Designing a nanobody against a Chloroflexota nucleotidyltransferase domain-containing protein

Target sequence: MMAQAVVSSTPQKDLQQAVQILKDAGCSAVYLFGSQAKGNAHDQSDIDLAIQGCPEGRFFHLVGQLYMELDTRIDLVDLDNQGDPFVRRLIASGELVPIV

Starting nanobody, numbered sequentially rather than by an antibody scheme: QVKLEESGGGLVQAGGSLRLSCAASGRTSSIIGMGWFRQTPGKERELVAAINWRSGSTHYADSVKGRFTISRDNAKSTVYLQMNSLKPEDTAVYYCAAITRRGSSEYWGPGTQVTVSS

The predicted pose of the binder on its target:
Amino acid sequence: MMAQAVVSSTPQKDLQQAVQILKDAGCSAVYLFGSQAKGNAHDQSDIDLAIQGCPEGRFFHLVGQLYMELDTRIDLVDLDNQGDPFVRRLIASGELVPIV
Amino acid sequence: QVKLEESGGGLVQAGGSLRLSCAASGRTSSIIGMGWFRQTPGKERELVAAINWRSGSTHYADSVKGRFTISRDNAKSTVYLQMNSLKPEDTAVYYCAAITRRGSSEYWGPGTQVTVSS
Repeated sequence: MMAQAVVSSTPQKDLQQAVQILKDAGCSAVYLFGSQAKGNAHDQSDIDLAIQGCPEGRFFHLVGQLYMELDTRIDLVDLDNQGDPFVRRLIASGELVPIV
Repeated sequence: QVKLEESGGGLVQAGGSLRLSCAASGRTSSIIGMGWFRQTPGKERELVAAINWRSGSTHYADSVKGRFTISRDNAKSTVYLQMNSLKPEDTAVYYCAAITRRGSSEYWGPGTQVTVSS
């Protein structure tokens, strides 16, 4: 819903850049969740992203890079950490939206 | 302007457990994430575990999944690493690291030695 619902939004531009950063780093999948995925985001909304296939050792650096390069607050969740109750609830909720 | 200090390292037998702590001081309100790295002589530091400060979501290296747990106490600006089922391969200096809101540099503690005997 993001590209069509957001006419002039800083979070949409930062979302596109965040996805590019994550794909360039080698993540195999990127998902959106939270307010951006539900289509009720505003200019001050966080961007909630979940990833699969983060290359070994890169997660901490990617979090730092996202915060350094973007204006919007980013929450990055590692879906491969399925021992985390938050991750299990997120997967079970059905709110993850694949993005390209 | 964040200072980090690790504690809880030591000598433990294989199969044992240790709990590391890392206390942050200074401009701790700017912290967005913390993590643990480890290093053996002659090798680069490797990420062990990380935690997002706001959401509490976690990330682990494949070699420690299921055995190590990172957690936080935001009121004390402290992160913990619970290390269970320790193996000799876990022997290393463990470093705490923090990323701040500006993201311009990572902050590092001086490290704590963990030694796992067979």

All structures and binding effects here are computed, not measured.

1. The first design makes the replacement G35F, and the predicted call is weaker binding than for the starting nanobody. Gly35 in CDR1 only grazes target Phe60, and with phenylalanine there the complex cannot be modelled reliably. The ring may simply have no room. The starting sequence remains the template, meaning the best design so far and the basis for the next.

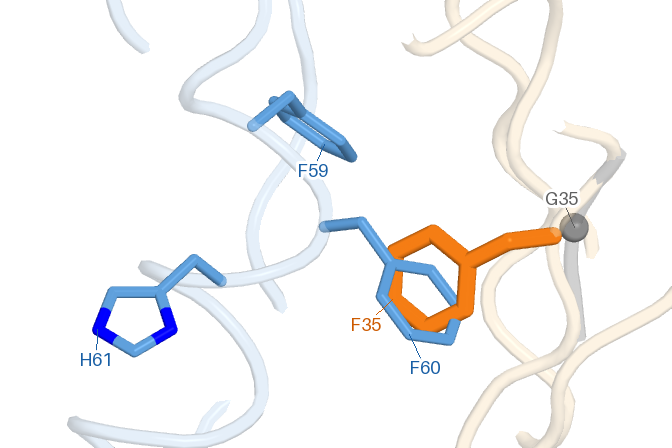
G35F, laid onto the template's pose, with the old residue in gray, the new one in orange and target Phe59, Phe60 and His61 in blue. These views use one predicted model apiece and draw its polar contacts as dashes; the discussion ignores those that don't recur across predictions.

2. With H59L, predicted binding comes out weaker than for the template. His59 in CDR2 lies against target Phe59 and Asp78 and hydrogen-bonds to the aspartate. A leucine side chain cannot make that bond, though the variant gives no dependable structure to check this explanation against. His59 stays.

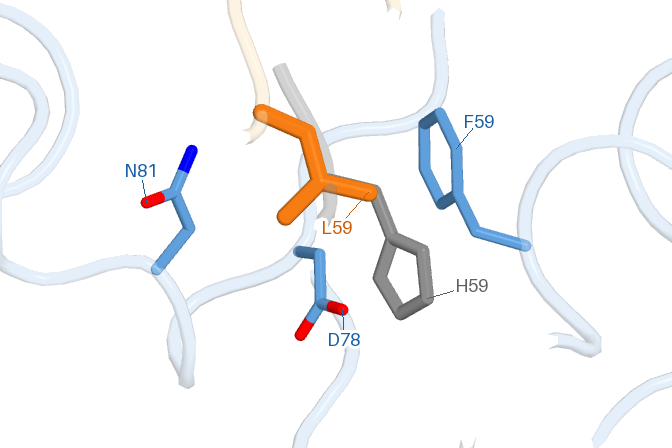
H59L beside target Phe59, Asp78 and Asn81.

3. Binding after N52F is predicted to be stronger. Asn52 in CDR2 hydrogen-bonds to target Asp75, whereas phenylalanine reaches the hydrophobic patch of target Phe59, Phe60 and Val63. Binder Phe37 picks up target His61 and binder Ile99 picks up Val63, while the binder's Leu47, Ser57 and Thr58 each lose a contact. In this template, covering the patch seems to outweigh those losses. N52F is carried forward.

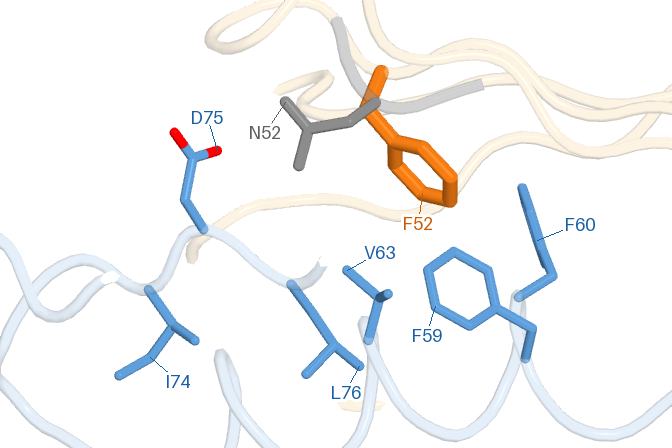
N52F with target Phe59, Phe60, Val63 and Asp75.

4. I99L in the binder leaves modelled binding about as it is. Either side chain at this CDR3 position rests on target Phe60, Val63 and Gly64, suggesting that the helix surface accepts both branching patterns. The template keeps Ile99.

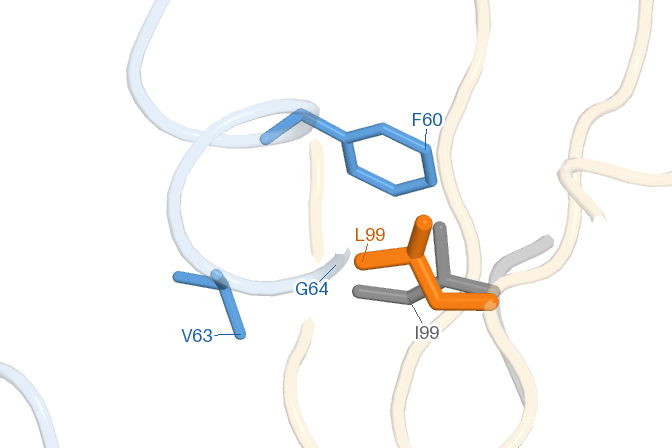
I99L against target Phe60, Val63 and Gly64.

5. The R54Y variant's affinity is expected to sink below the template's. Arg54 in CDR2 forms salt bridges with target Asp46 and Asp75. Tyrosine hydrogen-bonds to Asp46 and lies against it and target Arg73, but a neutral ring is probably a poor substitute for a positive charge between two carboxylates. Arg54 is retained.

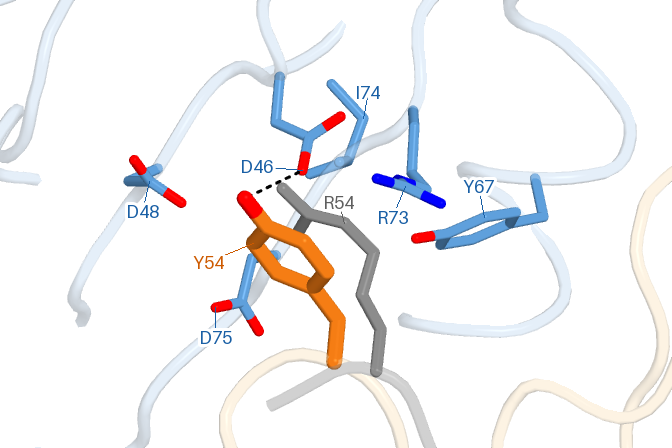
R54Y among target Asp46, Asp48, Arg73 and Asp75.

6. For S55I, the computed call is improved binding. Ser55 in CDR2 makes only marginal contact with target Asp75, while isoleucine settles against both Asp75 and target Phe86. The larger, nonpolar side chain plausibly buries aromatic surface that serine cannot reach. The template now carries N52F/S55I.

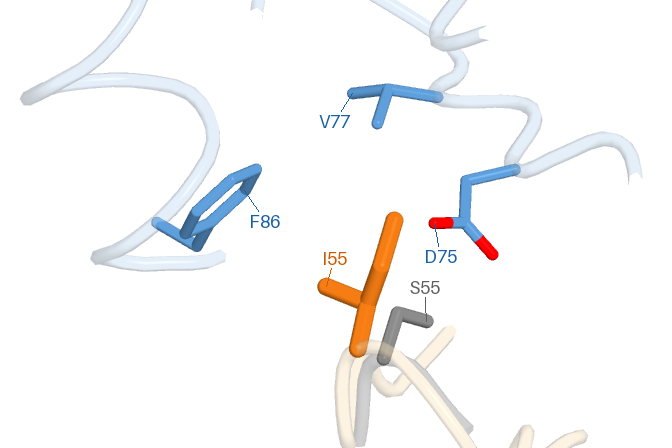
S55I near target Asp75, Val77 and Phe86.

7. With G33F/R54N, modelled binding comes out weaker. In CDR1, Phe33 covers target Phe59, Phe60 and Val63, where glycine hardly reached Phe60, although binder Ala50 and Phe52 lose touch with that ring. Asn54 gives up the arginine's salt bridges to target Asp46 and Asp75 and merely brushes Arg73. The lost charge is a reasonable suspect, but the two effects cannot be separated. Neither replacement is kept.

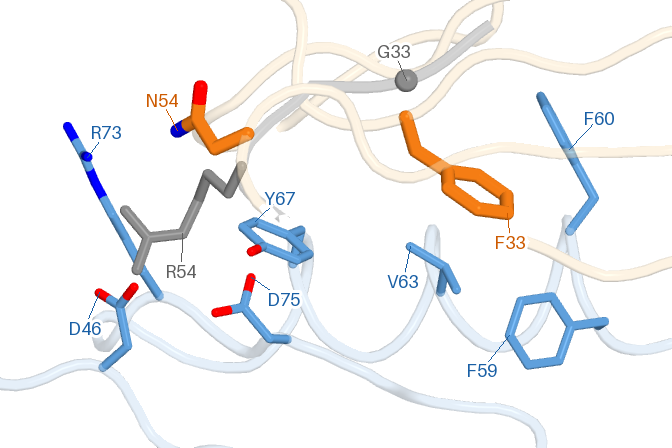
G33F/R54N with target Asp46, Phe59, Phe60, Val63, Arg73 and Asp75.

8. Predicted binding after T58S is about the same. This CDR2 residue hydrogen-bonds through the backbone to target Asn81 and Asp84, and serine preserves both bonds, so threonine's extra methyl group appears to matter little. Thr58 stays.

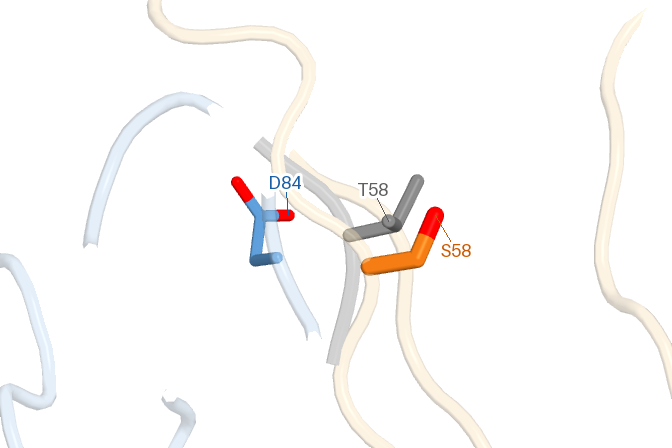
T58S next to target Asp84.

9. G35R in the binder greatly weakens predicted binding. A long, charged side chain replaces the glycine at the edge of target Phe60, and no trustworthy pose emerges. As with phenylalanine, crowding is a likely cause, though there are no contacts to confirm it. The template is unchanged.

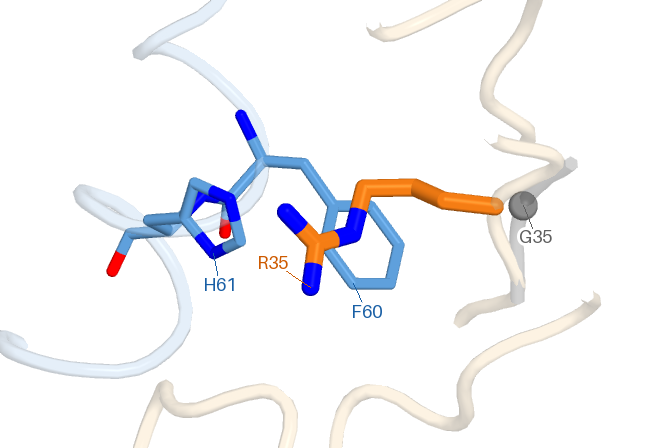
G35R, laid onto the template's pose, with target Phe60 and His61.

10. The R54E variant's computed affinity falls below the template's. Glutamate turns an unfavorable pairing with target Arg73 into a salt bridge, but it forfeits the bridges to target Asp46 and Asp75. The acidic residues appear to dominate this corner of the target, so satisfying its arginine is a poor trade. Arg54 stays.

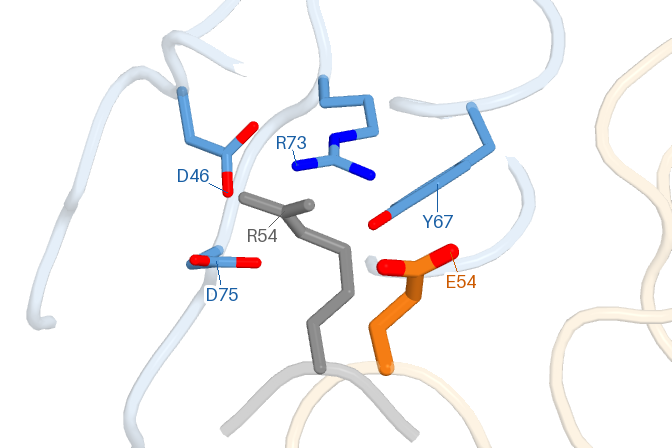
R54E among target Asp46, Tyr67, Arg73 and Asp75.

11. For S104W, the prediction is much weaker binding. Ser104 in CDR3 has no consistent contact with the target. Tryptophan lies across target Phe60, His61 and Gly64, while binder Glu106 loses its hydrogen bond to His61. The bulky ring may disturb how CDR3 sits, but the contacts alone do not explain so large a drop. The replacement is discarded.

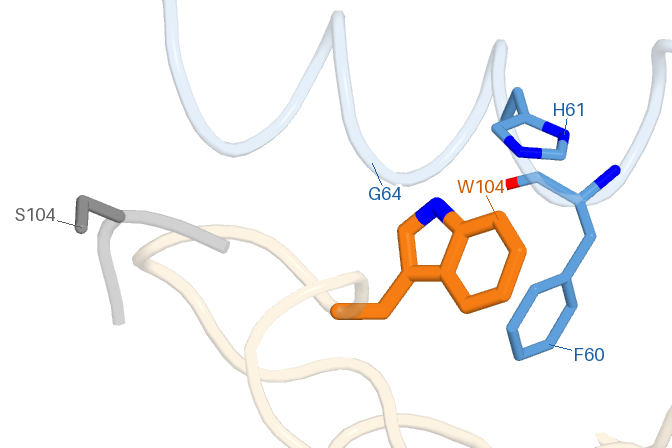
S104W with target Phe60, His61 and Gly64, the old binder laid onto the new pose.

12. With A97R/A98T, computed binding comes out weaker than for the template. Locally, CDR3 changes little: position 97 still rests on target Phe60, and position 98 still only skims it. Elsewhere, binder Phe52, His59 and Ile99 lose contact with target Phe60, Asn81 and Gly64 respectively, while binder Leu47 and Thr58 each gain an interaction. This suggests a shifted fit that cannot be pinned on either replacement. Both alanines stay.

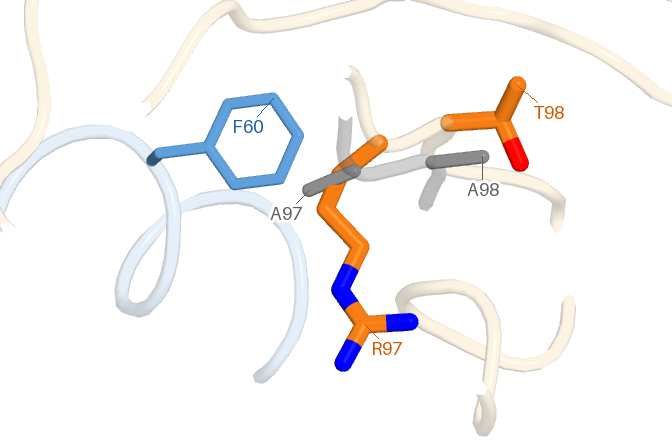
A97R/A98T beside target Phe60.

13. Binding after M34F/H59T is predicted to be weaker. Position 34 in CDR1 scarcely meets target Phe60 with either side chain. Thr59 loses the histidine's packing against target Phe59 and Asp78 and only grazes Asn81, and binder Ala50 comes away from target Phe60. The visible losses center on position 59, although this pair alone cannot clear M34F. Neither is carried forward.

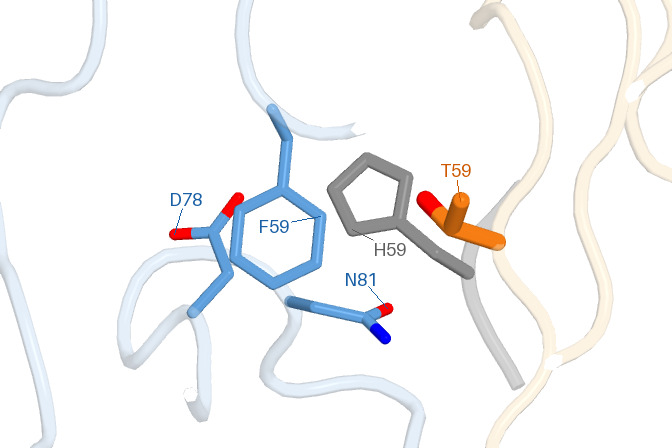
The H59T replacement of this pair, with target Phe59, Asp78 and Asn81.

14. H59T alone in the binder weakens modelled binding. Threonine keeps contact with target Phe59 but not with Asp78 or Asn81, so this replacement is costly even without M34F. Together with the leucine result, it suggests that histidine's flat, polar ring suits a spot between an aromatic residue and polar ones. The template keeps His59.

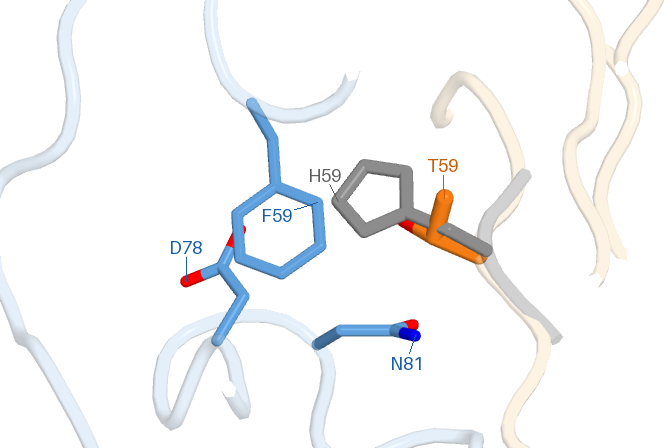
H59T alone, with target Phe59, Asp78 and Asn81.

15. The G35V variant's affinity is expected to sink far below the template's. Even this modest side chain next to target Phe60 leaves the complex without a reliable model. Aromatic, charged and small aliphatic residues have now all fared poorly here, pointing to a need for glycine's lack of bulk or its backbone freedom. Gly35 stays.

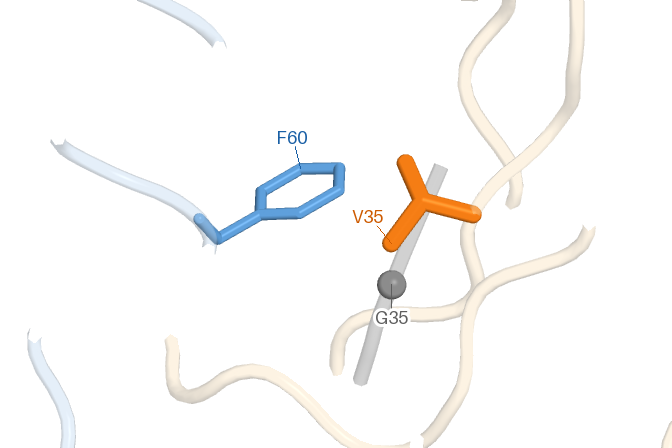
G35V next to target Phe60.

16. For G33L, the computed call is greatly improved binding. Where glycine barely reached target Phe60, leucine presses against both Phe60 and Val63. The neighbors adjust: binder Leu47 gains target Phe59 and Phe60, and binder Phe52 trades Phe60 for target Leu76. The binder's Ala50 and Arg54 each lose a packing contact. Leucine probably fills a gap over the hydrophobic helix. The template becomes G33L/N52F/S55I.

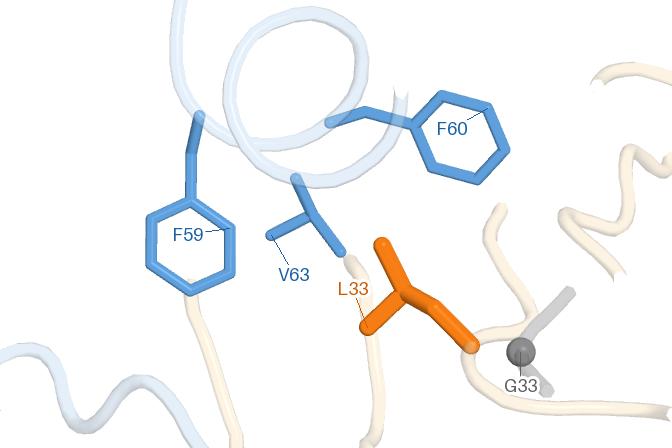
G33L against target Phe59, Phe60 and Val63.

17. With F52N/S104G, predicted binding comes out stronger than for the template. Restoring Asn52 exchanges packing on target Phe59, Val63 and Leu76 for the hydrogen bond to Asp75, and Gly104 comes just within reach of target Gly64, Tyr67 and Met68. Binder Arg54 adds a salt bridge to target Asp48, and binder Ser57 regains target Val77. With Leu33 covering the patch, the ring at 52 may be dispensable, or glycine may let CDR3 sit closer. Neither replacement is tested alone, and both are kept, giving G33L/S55I/S104G.

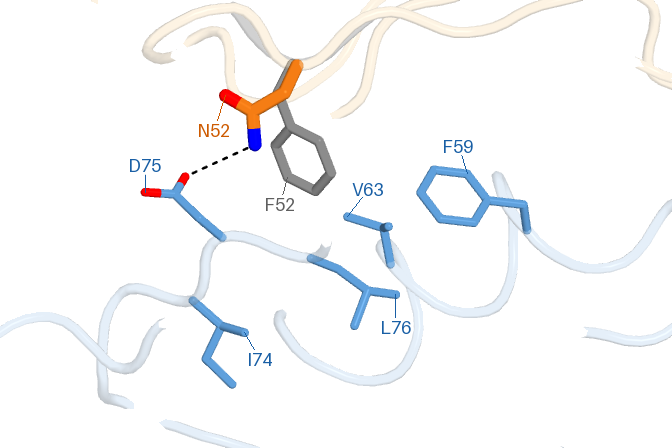
F52N with target Phe59, Val63, Asp75 and Leu76.

18. Modelled binding after I99L/R101S is about the same. Leu99 again matches isoleucine's contacts with target Phe60, Val63 and Gly64. Ser101 in CDR3 still touches target Tyr67 and removes a positive charge from beside target Arg73, yet the pair shows no net benefit. The template stays as it is.

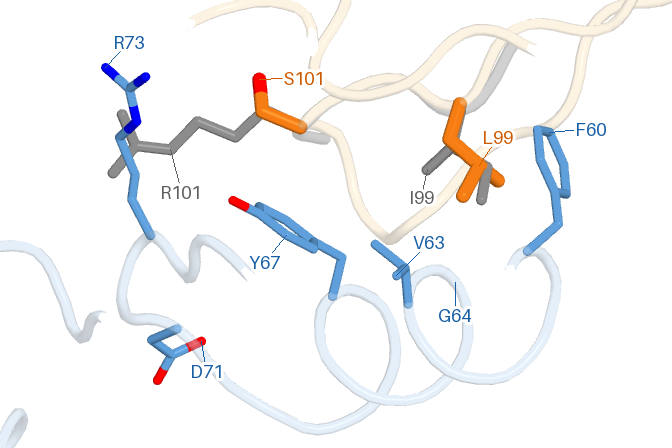
I99L/R101S with target Phe60, Val63, Gly64, Tyr67 and Arg73.

19. N52K in the binder sharply weakens predicted binding. Lysine converts the hydrogen bond with target Asp75 into a salt bridge, but binder Ile55 loses its contact with Asp75, and binder Glu106 loses target Phe60. A long, charged side chain may be costly to accommodate beside the hydrophobic patch, especially as binder Arg54 already pairs with that aspartate. Asn52 is retained.

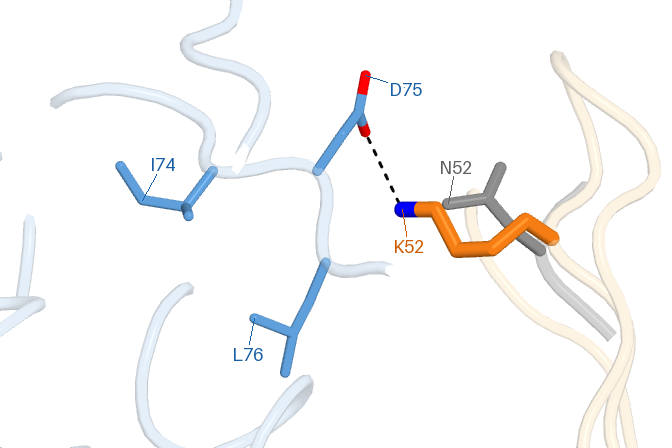
N52K near target Ile74, Asp75 and Leu76.

The best design overall is design 17, which differs from the start by G33L/S55I/S104G. It has a confidently modelled interface and is predicted to bind far better than the starting nanobody.

Final sequence: QVKLEESGGGLVQAGGSLRLSCAASGRTSSIILMGWFRQTPGKERELVAAINWRIGSTHYADSVKGRFTISRDNAKSTVYLQMNSLKPEDTAVYYCAAITRRGGSEYWGPGTQVTVSS

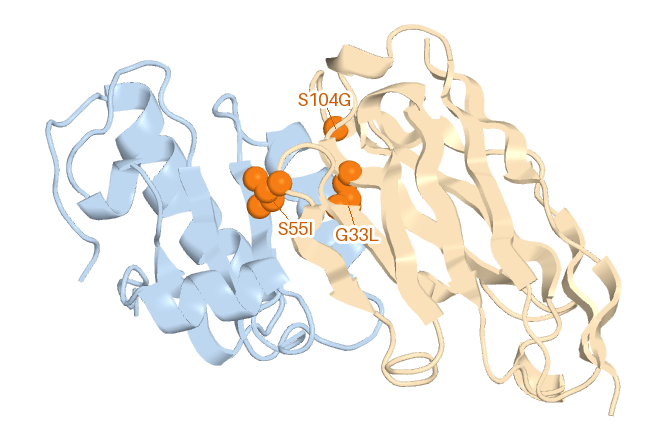
The final complex, with the target in pale blue, the binder in pale orange and the G33L/S55I/S104G replacements as orange spheres.

The predictions favor a binder that covers the target's helical patch of Phe59, Phe60 and Val63 with nonpolar side chains. Leucine at binder position 33 gives the clearest gain, alongside the binder's Phe37, Leu47, Ala50, Ala97 and either isoleucine or leucine at 99. Isoleucine at 55 extends the packing to target Phe86.

On the target's acidic side, they favor a CDR2 with arginine at 54 facing the aspartates and histidine at 59 spanning target Phe59 and Asp78. Binder position 58 takes threonine or serine, apparently because its backbone does the work. Position 52 seems to depend on its neighbors: phenylalanine helps while 33 is glycine, but the best design uses asparagine together with Leu33 and Gly104.

The predictions argue against adding a side chain at binder position 35, removing the positive charge at 54, replacing His59 with leucine or threonine, and placing lysine at 52 or tryptophan at 104. Those last two both make attractive new contacts and still fare much worse, so judge a replacement by what it displaces as well as by what it adds.